# Varying a minibinder against bacterial bis(5'-nucleosyl)-tetraphosphatase

The target was a bacterial symmetrical bis(5'-nucleosyl)-tetraphosphatase, a type of enzyme that splits diadenosine tetraphosphate into two ADP molecules. The binding site spanned several helices and loops, mixing charged, polar and nonpolar side chains.

Target sequence: MSEIEKMVREFTESRLSATRLEHVRRVVETIETVATARDLDVIQARTAAWLHDAAKEEKKGSFKDLVERGEIEIDDETFETPKLWHGFHAAYWGRTKFAIDNEDLLEAVRYHPTGAPGMSDYGQALFIADYCEPGREIPGTAEIVETAKSDLNAAALRVVEEKIRYVRENKGKEPHSRSIAYRKWLIDGQSN

Starting minibinder, 64 residues: HLTREEQLAKLEAHYERTVRAWRAAEQAARAAGRLEDPDVREFFADDLGDAAYDYRYWRRQILK

Predicted starting complex, target first:
Amino acid sequence: MSEIEKMVREFTESRLSATRLEHVRRVVETIETVATARDLDVIQARTAAWLHDAAKEEKKGSFKDLVERGEIEIDDETFETPKLWHGFHAAYWGRTKFAIDNEDLLEAVRYHPTGAPGMSDYGQALFIADYCEPGREIPGTAEIVETAKSDLNAAALRVVEEKIRYVRENKGKEPHSRSIAYRKWLIDGQSN
Amino acid sequence: HLTREEQLAKLEAHYERTVRAWRAAEQAARAAGRLEDPDVREFFADDLGDAAYDYRYWRRQILK
Repeated sequence: MSEIEKMVREFTESRLSATRLEHVRRVVETIETVATARDLDVIQARTAAWLHDAAKEEKKGSFKDLVERGEIEIDDETFETPKLWHGFHAAYWGRTKFAIDNEDLLEAVRYHPTGAPGMSDYGQALFIADYCEPGREIPGTAEIVETAKSDLNAAALRVVEEKIRYVRENKGKEPHSRSIAYRKWLIDGQSN
Repeated sequence: HLTREEQLAKLEAHYERTVRAWRAAEQAARAAGRLEDPDVREFFADDLGDAAYDYRYWRRQILK
């Protein structure tokens, strides 16, 4: 385990309740499986997974203060959607607490709740692993992980479509525009 | 693979485990005096609400 991954893991272990920490551990295991099959840097993938929810239990006021000070830049639509803030907050900590300058890792963390057009394979792997980790017990996710081993875009497309459908059918509203753009990017990038 | 009845049973078991985990965390917070803070109380109510939303959604998908 690299020094950076170890530091990030220990920080996250100090921030989260046991229930959320177990989710993070399962995401780490799931992203490791995908990263290994895709020949990605497993240390980088695991580090993104350890970091992704580190800010999940932070007070909203702490995030707002960072935005007001100009420490975190955020679009208006995301600022009006507090459930998405932890990705931006965790990416900020990745840069400021751990001196991570790898933008593929920071991008993966920042946008993991919605996906984003043009995300690297690390961002796609994290997006998939966060949804598919076995503790969520969502039907069909074992097949999505198997798909991800050979076709990240197809697996990510299935995840983003299920998340969009959840918001539309269960909450009666449109999902964040970034998820819509991500779905379009995935469709446009598919070739048979 | 799984019958519809088996899928529903797994979903219900998962929901029960999730609620138990959050209720146990809430009880620990009460014992520590942290439930005096209304932000802490809202935190637990939000998570239990999300679990109920997830349960209702996936039940509908299985029954389609």

The binder lay against this site with two helices. All structures and binding outcomes described here were computed, and none was measured. Each candidate was made from the running best and compared with it.

## Candidate 1: Y53D

Binder Tyr53, in the second helix, hydrogen-bonded through its backbone to target Asn170. With aspartate here, predicted affinity increased, and the candidate became the running best. Asp53 kept the backbone bond and added a salt bridge to target Lys171, while binder Asp39 came to rest against target Lys59. The gain probably came from giving Lys171 a polar partner.

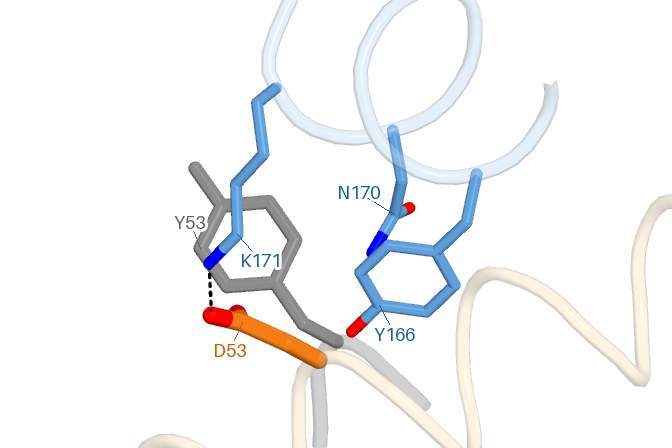
Y53D near target Tyr166, Asn170 and Lys171, with the old side chain gray, the new one orange and target residues blue. Only one of the repeated predictions is pictured each time, with dashes for its possible hydrogen bonds; the description keeps to bonds found in a majority of the models.

## Candidate 2: F43Y/D47E

In the binder's second helix, Phe43 lay against target Glu57, and Asp47 formed a salt bridge with target Arg20. Predicted binding was much stronger after the double mutation, and both changes were carried forward.

Tyr43 hydrogen-bonded to target Arg20 and touched Lys56 and Glu57, and Glu47 kept the salt bridge. Binder Arg34 also paired with target Glu57. Glutamate's extra methylene may have allowed a better approach to Arg20, but this comparison alone could not separate the two mutations.

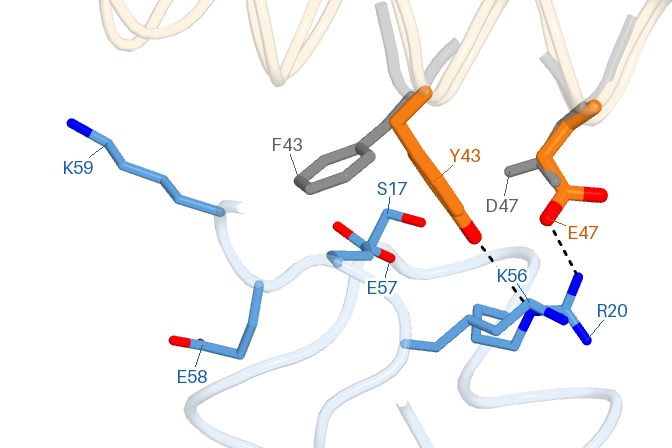
F43Y/D47E with target Arg20, Lys56 and Glu57.

## Candidate 3: D50W

Binder Asp50, midway along the second helix, formed a salt bridge with target Lys83. The tryptophan variant underperformed in silico and was dropped. Trp50 still touched the lysine, but a neutral ring cannot balance a positive charge, and the packing apparently did not repay the lost ion pair.

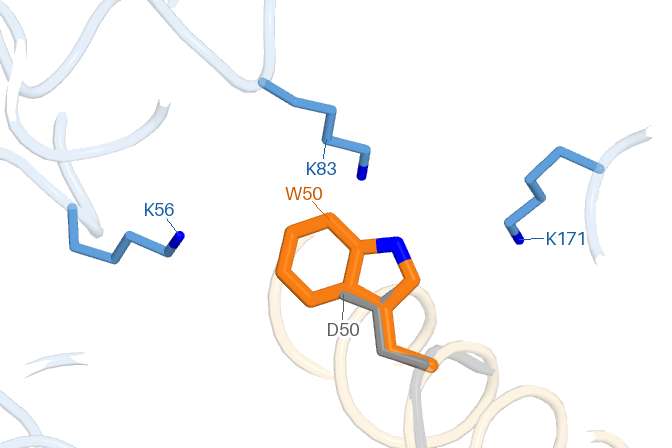
D50W among target Lys56, Lys83 and Lys171.

## Candidate 4: A25D

Ala25, in the binder's first helix, only grazed target Ser17 and Thr19. Computed binding went up with aspartate, making this the new running best.

Asp25 fitted against target Ser17, Ala18 and Thr19, hydrogen-bonding to both hydroxyl groups and to the Thr19 backbone. Here a target loop runs into a helix. Backbone NH groups at a helix start often lack partners, which may explain the value of a hydrogen-bond acceptor.

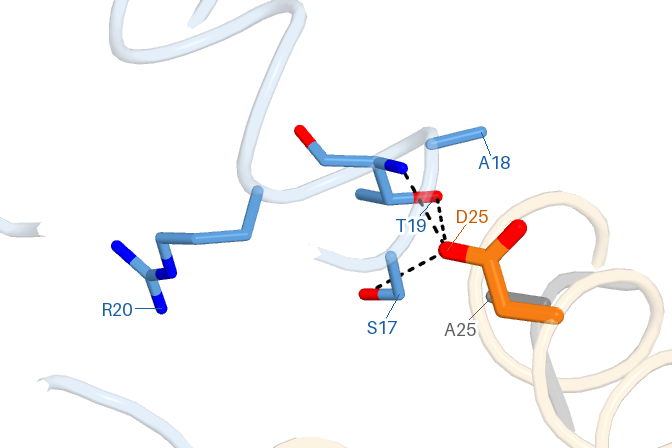
A25D beside target Ser17, Ala18 and Thr19.

## Candidate 5: Y57R

In the running best, second-helix Tyr57 rested on target Tyr166 and Asn170 and hydrogen-bonded to Arg165. Predicted affinity decreased with arginine, so tyrosine stayed.

Arg57 kept the packing and gained a salt bridge and a hydrogen bond with target Glu162, but it brought positive charge close to Arg165. Binder Gln61 and Lys64 also lost their bonds to target Glu169. The repulsion and these losses probably outweighed the new salt bridge.

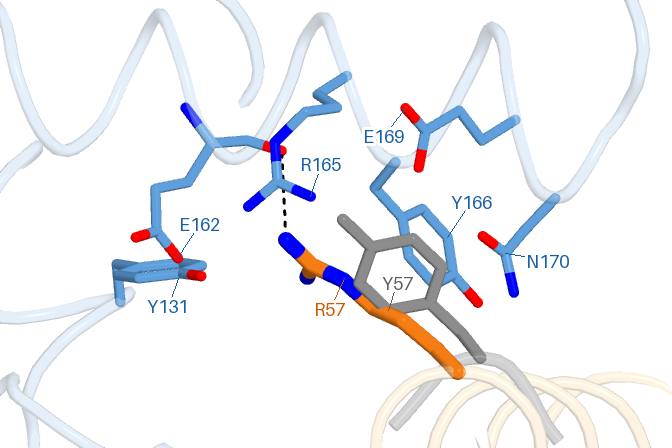
Y57R with target Glu162, Arg165, Tyr166, Glu169 and Asn170.

## Candidate 6: K10E

Binder Lys10, in the first helix, made only glancing contact with target Glu137. Reversing its charge left predicted binding about the same, and the mutation was not kept. Glu10 had no consistent target contact, suggesting that this position was too peripheral for its charge to matter.

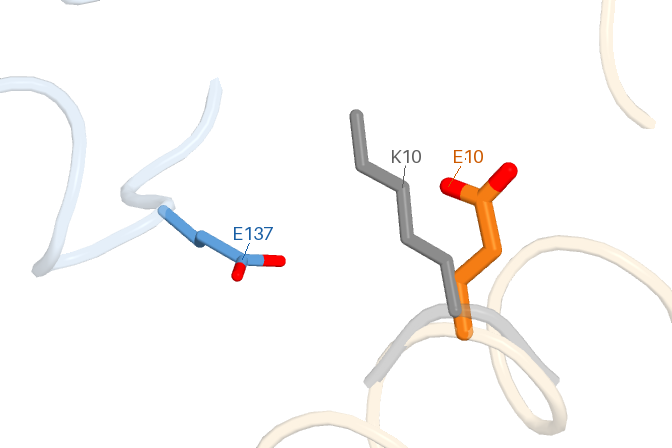
K10E and target Glu137.

## Candidate 7: D25N

Binder Asp25 was hydrogen-bonded to target Ser17 and Thr19. Its neutral counterpart, asparagine, performed comparably in silico, and aspartate remained. Asn25 lost the Ser17 bond but bonded to the Thr19 side chain and the backbones of target Ala18 and Thr19. Hydrogen bonding therefore seemed more important here than negative charge.

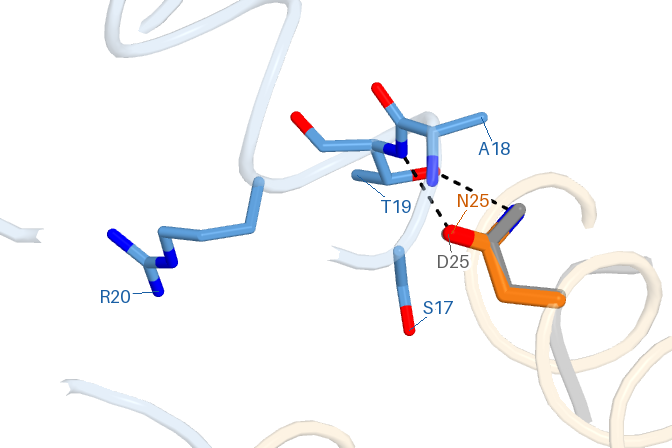
D25N beside target Ser17, Ala18 and Thr19.

## Candidate 8: W22Y/D54S

Binder Trp22, in the first helix, lay against target Thr19 and Arg20. Binder Asp54, in the second, touched and hydrogen-bonded to target Tyr166. With both replaced, predicted affinity was essentially unchanged, and neither mutation was adopted.

Tyr22 still touched Thr19 and now hydrogen-bonded to Arg20, while Ser54 bonded to Tyr166 through its own backbone. Keeping the same partners may have sufficed, although opposing effects could also have cancelled.

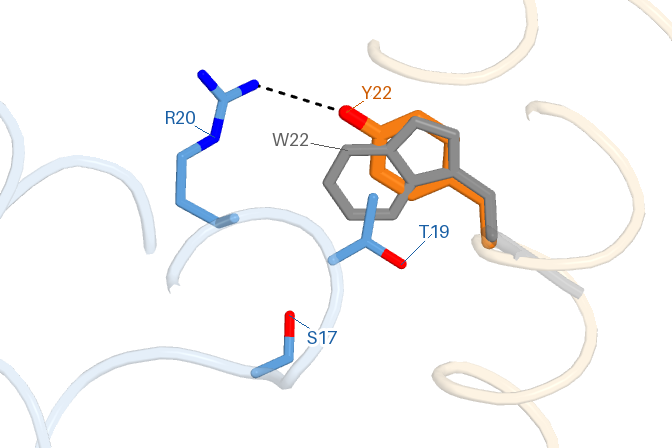
W22Y near target Ser17, Thr19 and Arg20.

## Candidate 9: A21S

Binder Ala21, in the first helix, touched target Thr19 and hydrogen-bonded to it through the binder backbone. Computed binding held steady with serine, and the running best stood. Ser21 kept the backbone bond and exchanged the packing for a side-chain hydrogen bond. The trade was plausibly even because a hydroxyl must give up water to make such a bond.

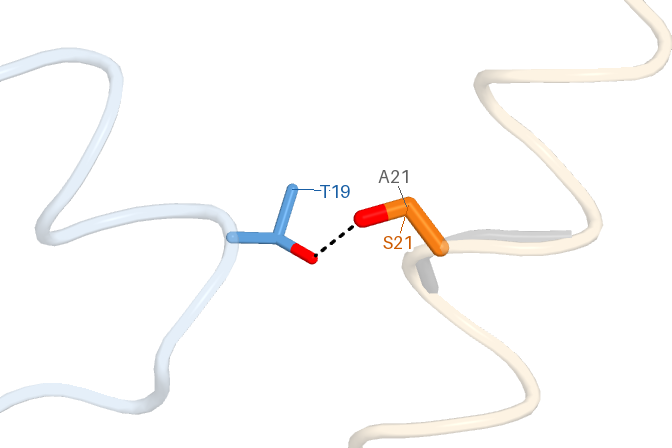
A21S next to target Thr19.

## Candidate 10: E47Y/Q61R

On the binder's second helix, Glu47 paired with target Arg20, and Gln61 hydrogen-bonded to target Glu169. Predicted binding was weaker after the two mutations, and both were discarded.

Tyr47 touched target Arg20 and Lys56 and hydrogen-bonded to the latter, but the salt bridge was gone. Arg61 lost the Glu169 bond and sat near the like-charged target Arg165, and binder Lys64 lost its bridge to Glu169. Either mutation, or both, could have been responsible.

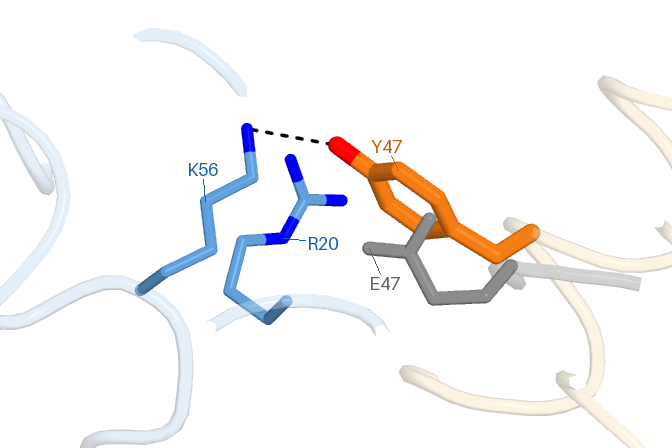
E47Y with target Arg20 and Lys56.

## Candidate 11: Y57T

Threonine replaced binder Tyr57, which contacted target Arg165, Tyr166 and Asn170. Computed binding went down, so tyrosine was retained.

Thr57 still touched Tyr166 and Asn170 and hydrogen-bonded to the latter, but no longer reached Arg165. Binder Asp53 lost its backbone bond to Asn170, and binder Lys64 lost its bridge to target Glu169. A small, branched side chain probably supported this region less well than a ring.

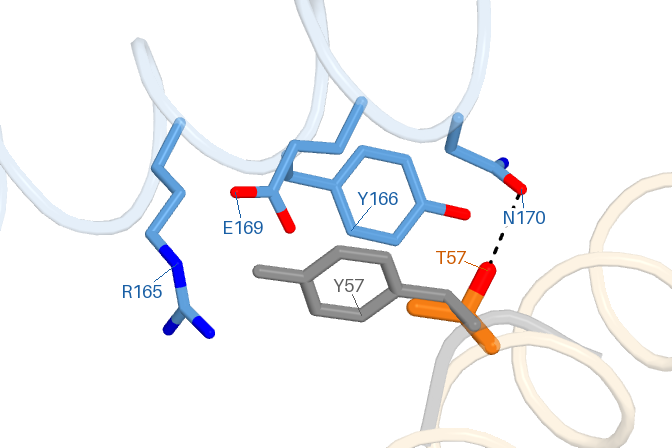
Y57T facing target Arg165, Tyr166, Glu169 and Asn170.

## Candidate 12: D39Q/D53S

In the binder's second helix, Asp39 touched target Lys59, while Asp53 bonded to target Asn170 and Lys171. The double mutant roughly matched the running best in silico and was not carried forward.

Gln39 kept its contact and added a hydrogen bond to the backbone of target Lys60. Ser53 hydrogen-bonded to target Tyr166, Asn170 and Lys171. These bonds may have substituted for the salt bridge, though compensation by Gln39 could not be excluded.

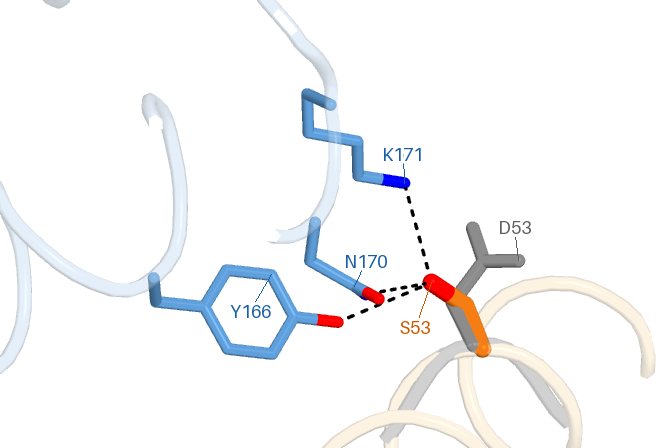
D53S near target Tyr166, Asn170 and Lys171.

## Candidate 13: Y57W

Binder Tyr57, bonded to target Arg165 and lying on Tyr166 and Asn170, was changed to tryptophan. Predicted affinity stayed about level, and tyrosine remained.

Trp57 lay against all three residues and target Glu169. Binder Gln61 switched its hydrogen bond from Glu169 to Arg165, and binder Lys64 came near that arginine's positive charge. Together with the arginine and threonine results, this suggested that position 57 favored a large aromatic side chain.

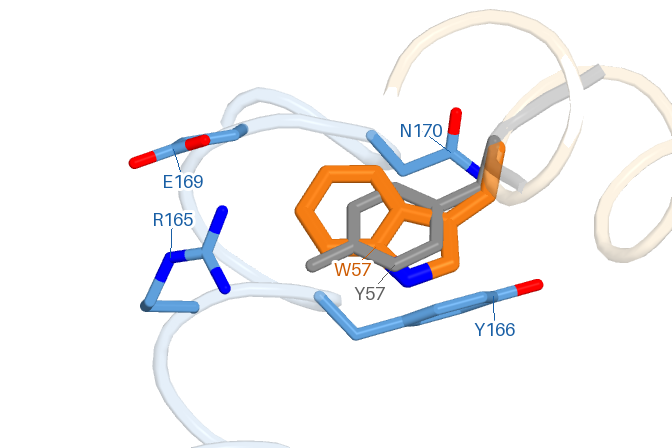
Y57W facing target Arg165, Tyr166, Glu169 and Asn170.

## Candidate 14: Y43F

In the running best, Tyr43 rested against target Lys56 and Glu57 and no longer showed its bond to Arg20. Restoring phenylalanine made little difference to computed binding, and tyrosine was kept.

Phe43 made the same contacts, although binder Asp25 lost its bond to target Ser17. The hydroxyl thus appeared dispensable, pointing to D47E as the likelier source of candidate 2's large predicted gain.

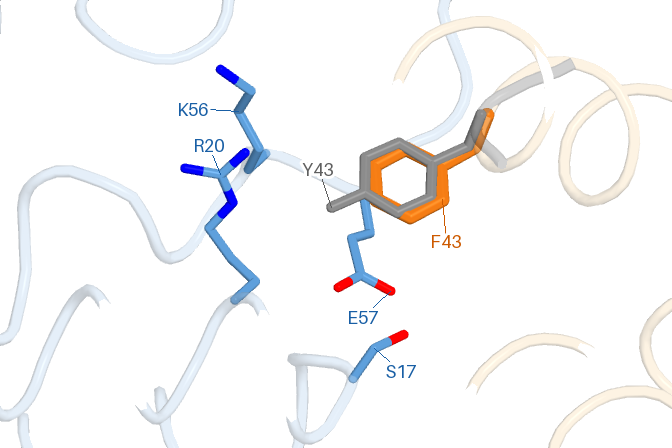
Y43F with target Ser17, Arg20, Lys56 and Glu57.

## Candidate 15: W58F

Binder Trp58, in the second helix, covered target loop residues Ile138 and Pro139. Predicted binding was similar with phenylalanine, leaving the running best unchanged. Phe58 touched the same pair, so the smaller ring seemed sufficient for this nonpolar patch.

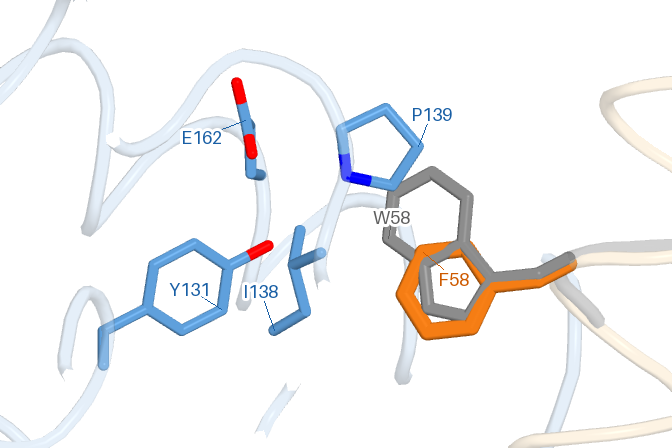
W58F against target Ile138 and Pro139.

## The best design overall

Candidate 4 finished on top, carrying A25D/F43Y/D47E/Y53D. Its predicted binding was far stronger than that of the starting design, and its interface was modelled with confidence.

Final sequence: HLTREEQLAKLEAHYERTVRAWRADEQAARAAGRLEDPDVREYFADELGDAADDYRYWRRQILK

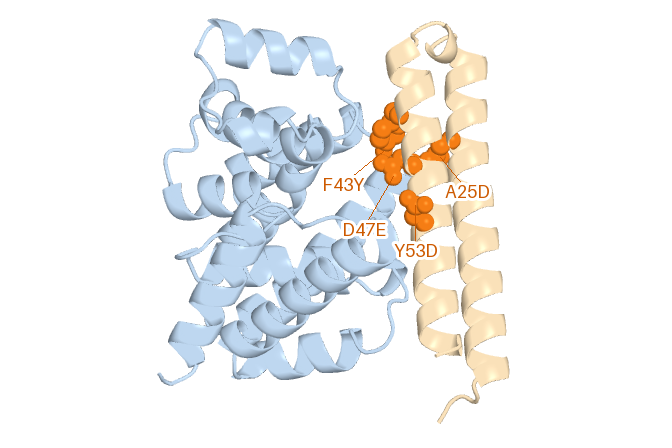
The final complex, with the target pale blue, the binder pale orange and the side chains changed by A25D/F43Y/D47E/Y53D as orange spheres.

## What this target wants from a binder

The predictions favored acidic binder residues opposite the target's basic ones: Glu47 for Arg20, Asp50 for Lys83 and Asp53 for Lys171, although serine at 53 was tolerated alongside D39Q. At binder position 25, they favored aspartate or asparagine, short side chains able to hydrogen-bond around target Thr19.

Aromatic rings suited the packing positions. Tyrosine or tryptophan served at binder position 57, against target Tyr166 and Asn170. Tryptophan or phenylalanine served at 58, against target Ile138 and Pro139, and tyrosine or phenylalanine at 43, against target Lys56 and Glu57. Binder His14 and Arg17 engaged target Glu137 in both the starting and final designs, but their importance was untested.

The predictions argued against swapping a salt-bridging acid for an aromatic residue, removing the ring at 57, or placing arginine beside target Arg165. Several variants with weaker predicted binding also lost the bridge from binder Lys64 to target Glu169, so a new contact is best weighed against what its neighbors lose.